# Side-chain substitutions in a minibinder against a membrane-anchored ubiquitin-fold protein

The surface covered by this 72-residue helical minibinder consists mainly of β-strands and adjoining loops of its target, a membrane-anchored ubiquitin-fold protein from Pentapetalae. Aliphatic side chains form a hydrophobic patch there, bordered by charged residues and exposed backbone.

Target sequence: MAAEELIEVKFRLADGTDIGPSKYSSVTTVGSLKEKIVSQWPKDKENGPKSINDLKLINAGKILENNKTLAESRSPVSEIPGGAITMLVVVRPPTADKNSEKLQDGERKKSGCSCTIL

Starting binder sequence: SRMEKFMDMAREALRLLDNMFSVPKSERREYAEIAEIMMRFAVRVGGGKSRAARMFRRMFYAHRRYVLRRLQ

In silico complex, binder last:
Amino acid sequence: MAAEELIEVKFRLADGTDIGPSKYSSVTTVGSLKEKIVSQWPKDKENGPKSINDLKLINAGKILENNKTLAESRSPVSEIPGGAITMLVVVRPPTADKNSEKLQDGERKKSGCSCTIL
Amino acid sequence: SRMEKFMDMAREALRLLDNMFSVPKSERREYAEIAEIMMRFAVRVGGGKSRAARMFRRMFYAHRRYVLRRLQ
């Protein structure tokens, strides 16, 4: 049985609202945390995530990966001794599919015959 | 408080930019994109049109420009 440290984690939403804090085993995966966030998302808020793929968790300037554990994702720099870890939650907005637009912007109409405008 | 939440989000947005130096090139675009999203959230939480929010937005984009130039 792994030496499972209980880690207190609070999730801060984009509007400043918090979910938690709650205690989790250090072997809890980021994907499991995201599932909890989806299930506990305040029902009175718009644009809630429909699946964990809509969420990004941010800790200490790192975008956390679903298959990593809390222990693997925590950063000693951001930890407050005796305090809860605050992870920031970003829900990808549906109208901001930036990858498609930004990627195509470098390849589409500006690189073609419309390059008279910067 | 709103100020504390603003500072947490603002600090994290800048950390995301700084960590572009440490991540593979293929991940840098996502880090920059999430940093911008985080910046917008911080400004919104901090009051939207306040002087502090405008100053942070300007500082954030100046820092972003610096980081992107250094990574060229």
């Amino acid at each position: 049985m792994a030496a499972e440290e209980l880690i207190e984690v609070k999730f801060r939403l984009a509007d400043g609202t918090d979910i938690g804090p709650s205690k989790y085993s250090s072997v809890t995966t980021v994907g499991s945390l995201k599932e909890k966030i989806v299930s506990q998302w305040p029902k009175d808020k718009e644009n809630g995530p429909k699946s964990i793929n809509d969420l990004k968790l941010i800790n200490a300037g790192k975008i956390l990966e679903n298959n990593k554990t809390l222990a693997e994702s925590r950063s000693p720099v951001s930890e407050i001794p005796g305090g809860a870890i605050t992870m920031l939650v970003v829900v990808r907005p549906p109208t901001a599919d930036k990858n498609s637009e930004k990627l195509q912007d470098g390849e589409r109409k500006k690189s073609g015959c419309s390059c008279t405008i910067l | 408080s709103r100020m504390e939440k603003f500072m947490d989000m603002a600090r994290e947005a800048l950390r995301l930019l700084d960590n572009m130096f440490s991540v593979p090139k293929s991940e840098r675009r996502e880090y920059a994109e999430i940093a911008e999203i985080m910046m917008r959230f911080a400004v919104r939480v901090g009051g939207g049109k306040s002087r502090a929010a405008r100053m942070f937005r300007r500082m954030f984009y100046a820092h972003r420009r610096y980081v992107l130039r250094r990574l060229q």

The binder's first two helices cover the patch, made of target Ile58, Ile63, Leu88 and Val90, and reach the target loops around Ala14 and Gly61. Each variant carries one substitution in the template, the best design at that point. All structures and binding effects are computed rather than measured.

## M38I

Following M38I, the complex is predicted to be more stable. On binder helix 2, Met38 rests against target Ile58 and Leu88; isoleucine keeps both and adds Val90. Its compact, branched side chain probably fits the patch more closely. This variant becomes the template.

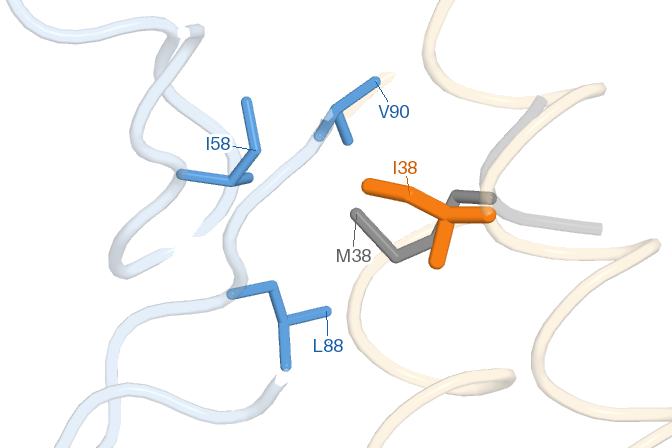
M38I, with the old side chain in gray, the new one in orange, and target Ile58, Leu88 and Val90 in blue. Here and below, any dashes link polar atoms that lie close in one sampled model; the discussion ignores those that don't recur across predictions.

## E12Y

The modelled interface for E12Y is far worse than the template's. On binder helix 1, Glu12 hydrogen-bonds to the backbone of target Ala60 and Gly61. Tyrosine instead bonds to the backbone of target Thr86 and lies against Ile58, Asn59 and Leu88. Binder Met9 and Val45 also lose contacts, suggesting that the ring is difficult to accommodate.

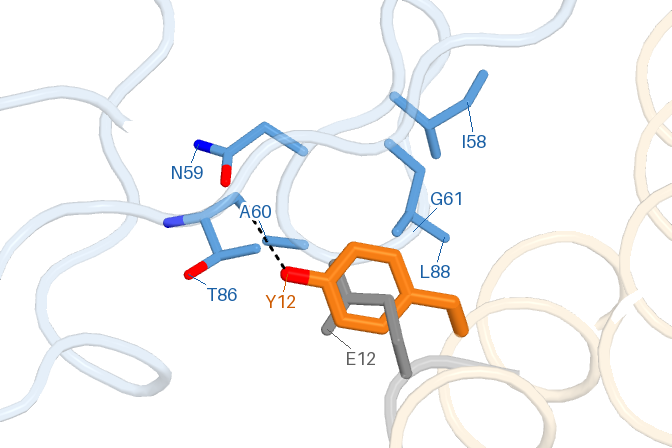
E12Y beside target Ile58, Asn59, Ala60, Gly61, Thr86 and Leu88.

## F41Y

The prediction for F41Y is essentially unaltered binding. On binder helix 2, either ring touches target Ala14. Tyrosine also reaches target Val90, as does binder Ile37, but without evident benefit, and the template keeps phenylalanine.

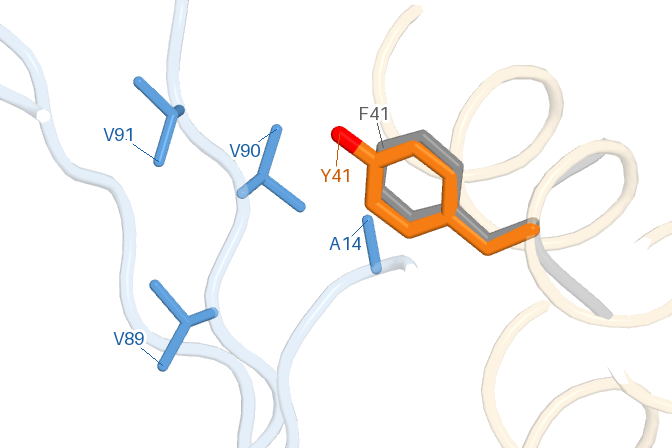
F41Y near target Ala14 and Val90.

## L16Y

With L16Y, the binder is expected to bind far less strongly. Leu16, on its first helix, meets target Ile58, Gly61 and Lys62. Tyrosine gives up Ile58 and hydrogen-bonds to the backbone of the other two. Binder Arg15 and Asn19 lose their hold on this loop, which may outweigh the new bonds.

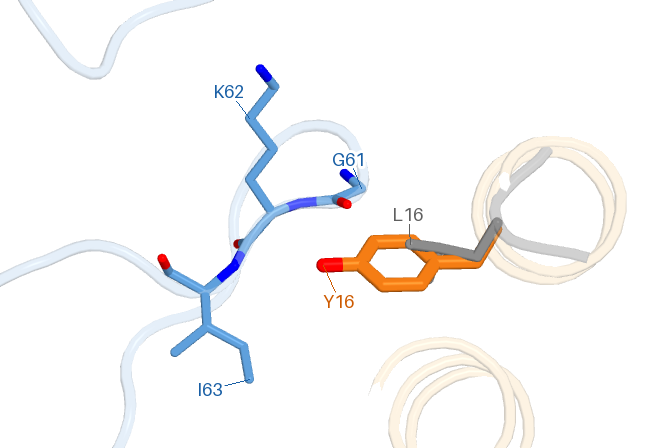
L16Y at target Gly61, Lys62 and Ile63, with the old binder laid onto the new pose.

## L16W

Following L16W, the modelled complex is far less stable. Tryptophan keeps leucine's partners and adds target Ile63, but the binder shifts. Its Glu30 and Tyr31 separate from Ile63, and Tyr31 also leaves target Lys62. Both aromatic substitutions thus appear to disturb neighbouring contacts.

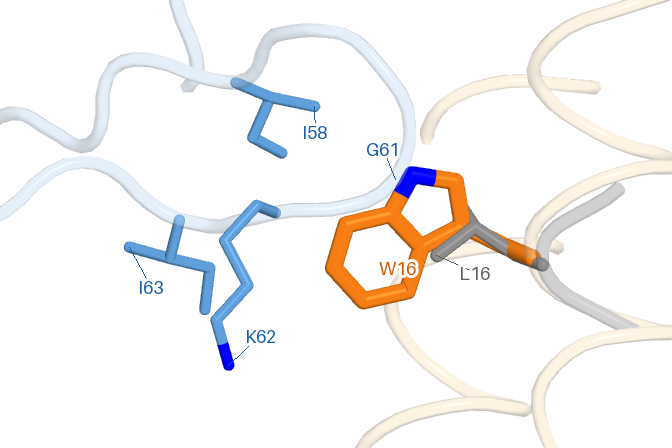
L16W among target Ile58, Gly61, Lys62 and Ile63, with the old binder superimposed on the new pose.

## E33D

The computed interface for E33D is about as good as the template's. Neither acid at this helix 2 position touches the target consistently, so shortening the side chain plausibly matters little. The template retains Glu33.

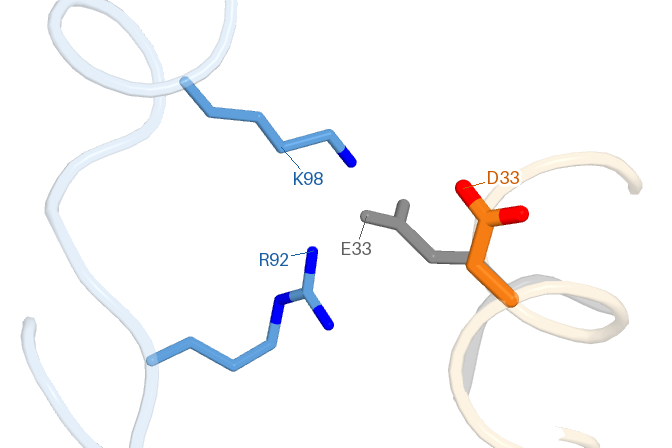
E33D with target Arg92 and Lys98.

## E12R

Modelling of E12R indicates impaired binding. Arginine remains against target Leu88 but, like tyrosine, trades the hydrogen bonds to Ala60 and Gly61 for bonding to the Thr86 backbone. Binder Met9 also loses target Leu88. The long cationic side chain seems a poor match for the site beside this loop.

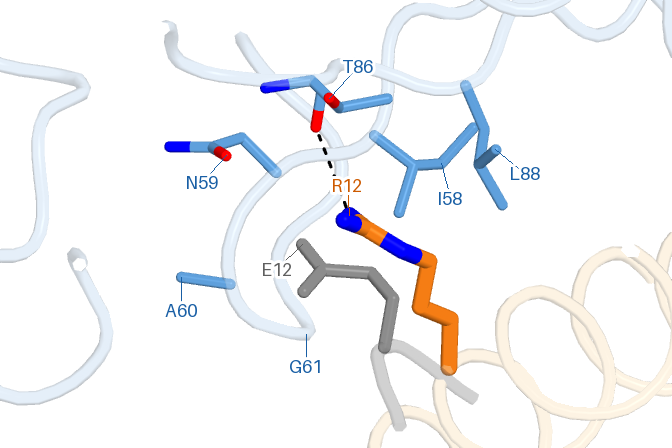
E12R alongside target Ala60, Gly61, Thr86 and Leu88.

## E12K

A binder carrying E12K is predicted to bind less strongly. Of glutamate's partners, lysine retains only target Leu88. Its ammonium group cannot accept hydrogen bonds as a carboxylate does, and new packing of binder Asn19 against target Gly61 apparently fails to compensate.

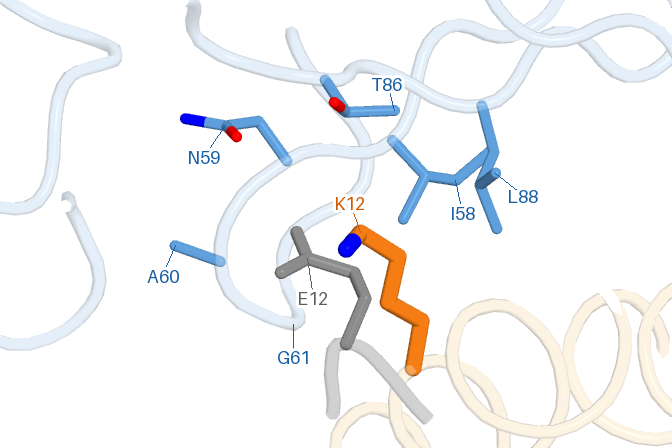
E12K with target Ala60, Gly61 and Leu88.

## I34M

After I34M, the predicted complex is about equally stable. Binder Ile34, on helix 2, covers target Ile58, Ile63 and Val90. Methionine keeps these and extends to target Lys56, while binder Ile38 loses target Ile58. Gain and loss may cancel, and the template is unchanged.

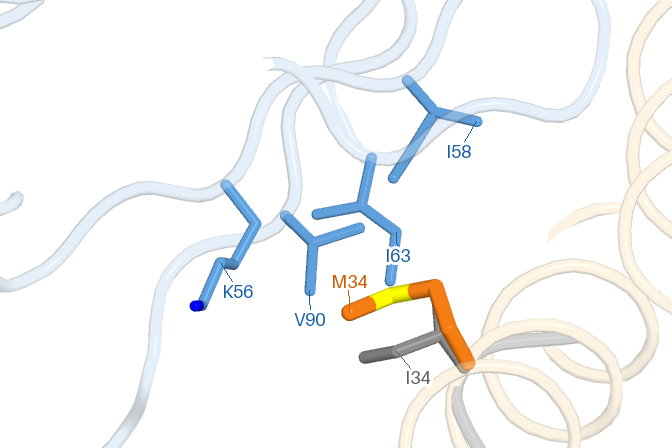
I34M against target Lys56, Ile58, Ile63 and Val90, with the old binder overlaid on the new pose.

## I34L

For I34L, the modelled interface is roughly equal to the template's. Leucine exchanges target Ile58 for Lys56 while preserving Ile63 and Val90. The position appears to accept hydrophobic side chains of several shapes, and isoleucine stays.

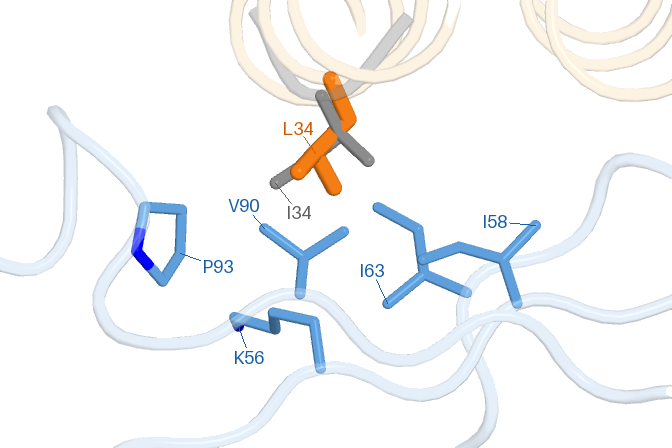
I34L among target Lys56, Ile58, Ile63 and Val90.

## E12L

The prediction for E12L is severely impaired binding. Leucine touches target Ile58, Ala60 and Leu88 but cannot reproduce glutamate's hydrogen bonds. Placing nonpolar bulk beside the polar loop backbone is probably costly.

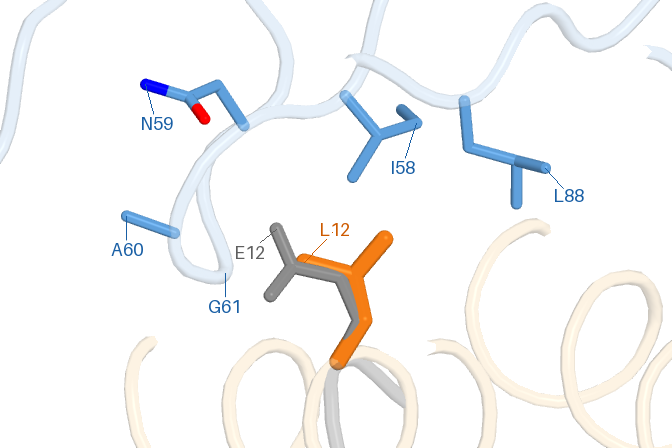
E12L near target Ile58, Ala60, Gly61 and Leu88, with the old binder laid onto the new pose.

## F41A

With F41A, the binder is expected to bind more strongly. Alanine preserves the contact with target Ala14 and gains no partner, so the contacts alone do not explain the result. A methyl group may simply sit more easily against this loop. The substitution joins M38I in the template.

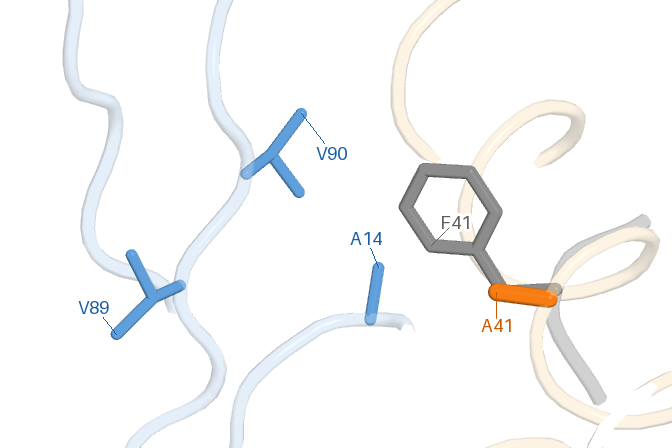
F41A with target Ala14, Val89 and Val90.

## E12S

Following E12S, the computed complex is more stable. Serine lacks glutamate's hydrogen bonds to the loop and only grazes target Ile58, Gly61 and Leu88; binder Leu16 and Val45 also lose contacts. These losses do not account for the gain, but a small polar residue may avoid the cost of confining a larger, charged one. Ser12 enters the template.

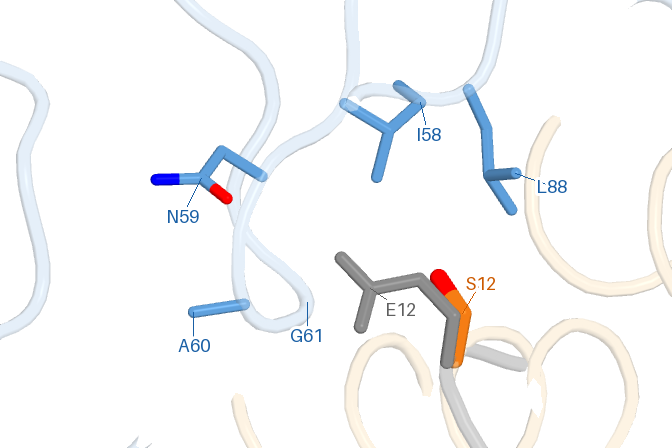
E12S beside target Ile58, Ala60, Gly61 and Leu88.

## D8M

The predicted interface for D8M is comparable to the template's. Binder Asp8, on helix 1, forms a salt bridge with target Arg12, whereas methionine lies against target Thr86 and Leu88. The new packing may offset the lost charge pair. Asp8 is retained.

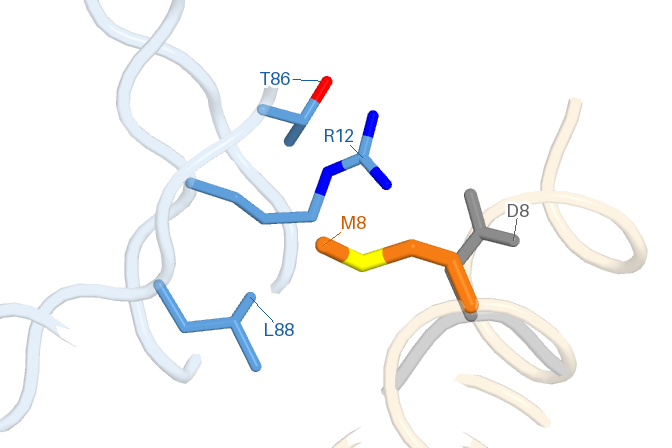
D8M near target Arg12, Thr86 and Leu88.

## S12A

Modelling of S12A points to impaired binding. Alanine brushes target Gly61 and Leu88 but no longer Ile58, while binder Leu16 and Val45 regain target Lys62 and Gly16, respectively. The serine hydroxyl seems useful near the loop, although no steady hydrogen bond explains why.

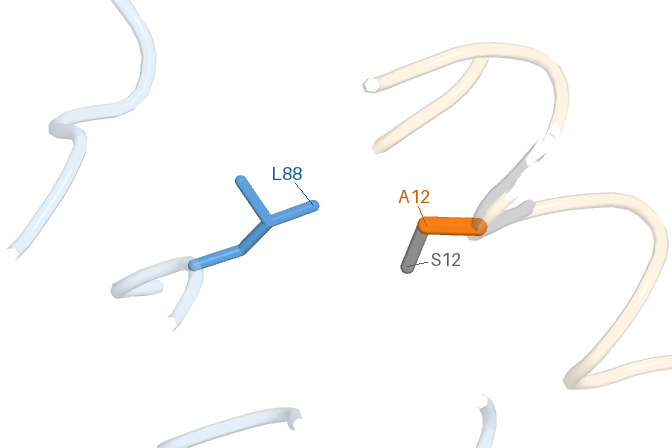
S12A beside target Leu88, with the old binder superimposed on the new pose.

## A41L

A binder bearing A41L is predicted to bind far less strongly. Leucine still touches target Ala14, but binder Val45 parts from the adjacent Asp15. Its branched shape may hold the helix away from this loop in a way that alanine and the flat rings do not.

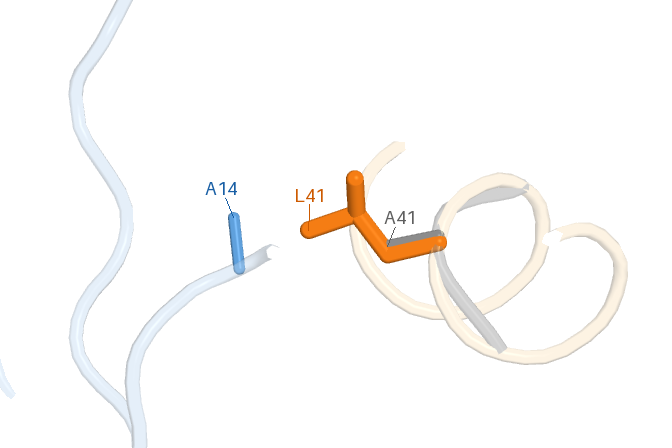
A41L at target Ala14, with the old binder overlaid on the new pose.

## K5Q

After K5Q, the modelled complex is less stable. Like lysine at this helix 1 position, glutamine touches target Arg12 and Gly16 and hydrogen-bonds to the Gly16 backbone, although binder Val45 loses target Asp15. The local contacts offer no explanation; lysine's charge may complement nearby target Asp15 and Asp18.

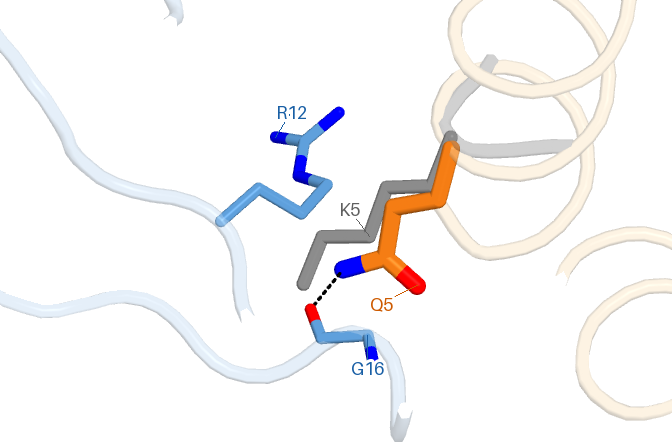
K5Q at target Arg12 and Gly16, with the old binder laid onto the new pose.

## L16N

The computed interface for L16N is about level with the template's. Leucine here contacts target Ile58, Gly61 and Ile63, and asparagine only Gly61. Binder Ser12 gains target Leu88, while binder Met9 and Ile38 lose some packing. Avoiding bulk seems to matter more here than hydrophobicity. Leu16 stays.

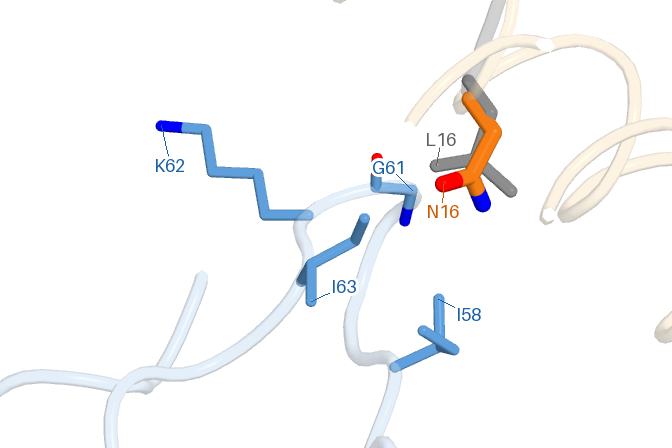
L16N among target Ile58, Gly61, Lys62 and Ile63.

## What the target asks of a binder

The best design combines M38I, F41A and E12S. It ranks far above the starting binder, and its interface is predicted with confidence.

Final binder sequence: SRMEKFMDMARSALRLLDNMFSVPKSERREYAEIAEIIMRAAVRVGGGKSRAARMFRRMFYAHRRYVLRRLQ

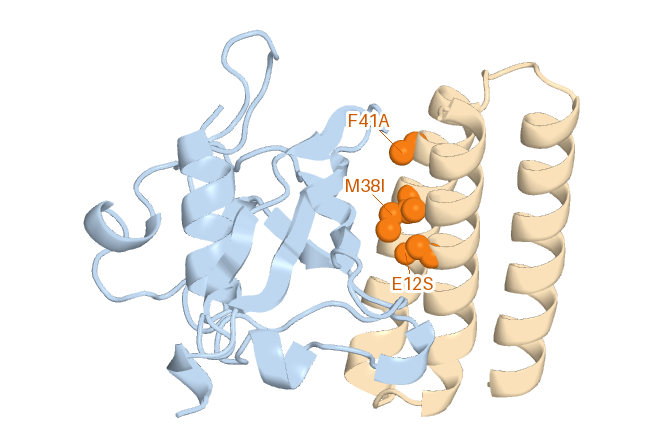
The final complex, with the target in pale blue, the binder in pale orange and the side chains that differ from the start as orange spheres.

The predictions favor hydrophobic side chains over the target's strands: isoleucine at binder position 38, and isoleucine, leucine or methionine at 34. Beside the target's loops they favor small residues, with alanine at binder position 41 and serine at 12. Lysine is preferred to glutamine at position 5, whereas 8 accepts aspartate or methionine and 16 accepts leucine or asparagine.

Several untested binder residues also carry the modelled interface. Met9 and Ile37 cover target Leu88 and Val90, Asn19 and Tyr31 hydrogen-bond to the backbone of target Gly61 and Ile63, and Glu30 pairs with target Lys56.

On the binder, the predictions argue against tyrosine, leucine, arginine or lysine at 12, large aromatic rings at 16, and leucine at 41. At these loop-facing positions, a side chain that fits without disturbing its neighbours appears more valuable than one that reaches additional target residues.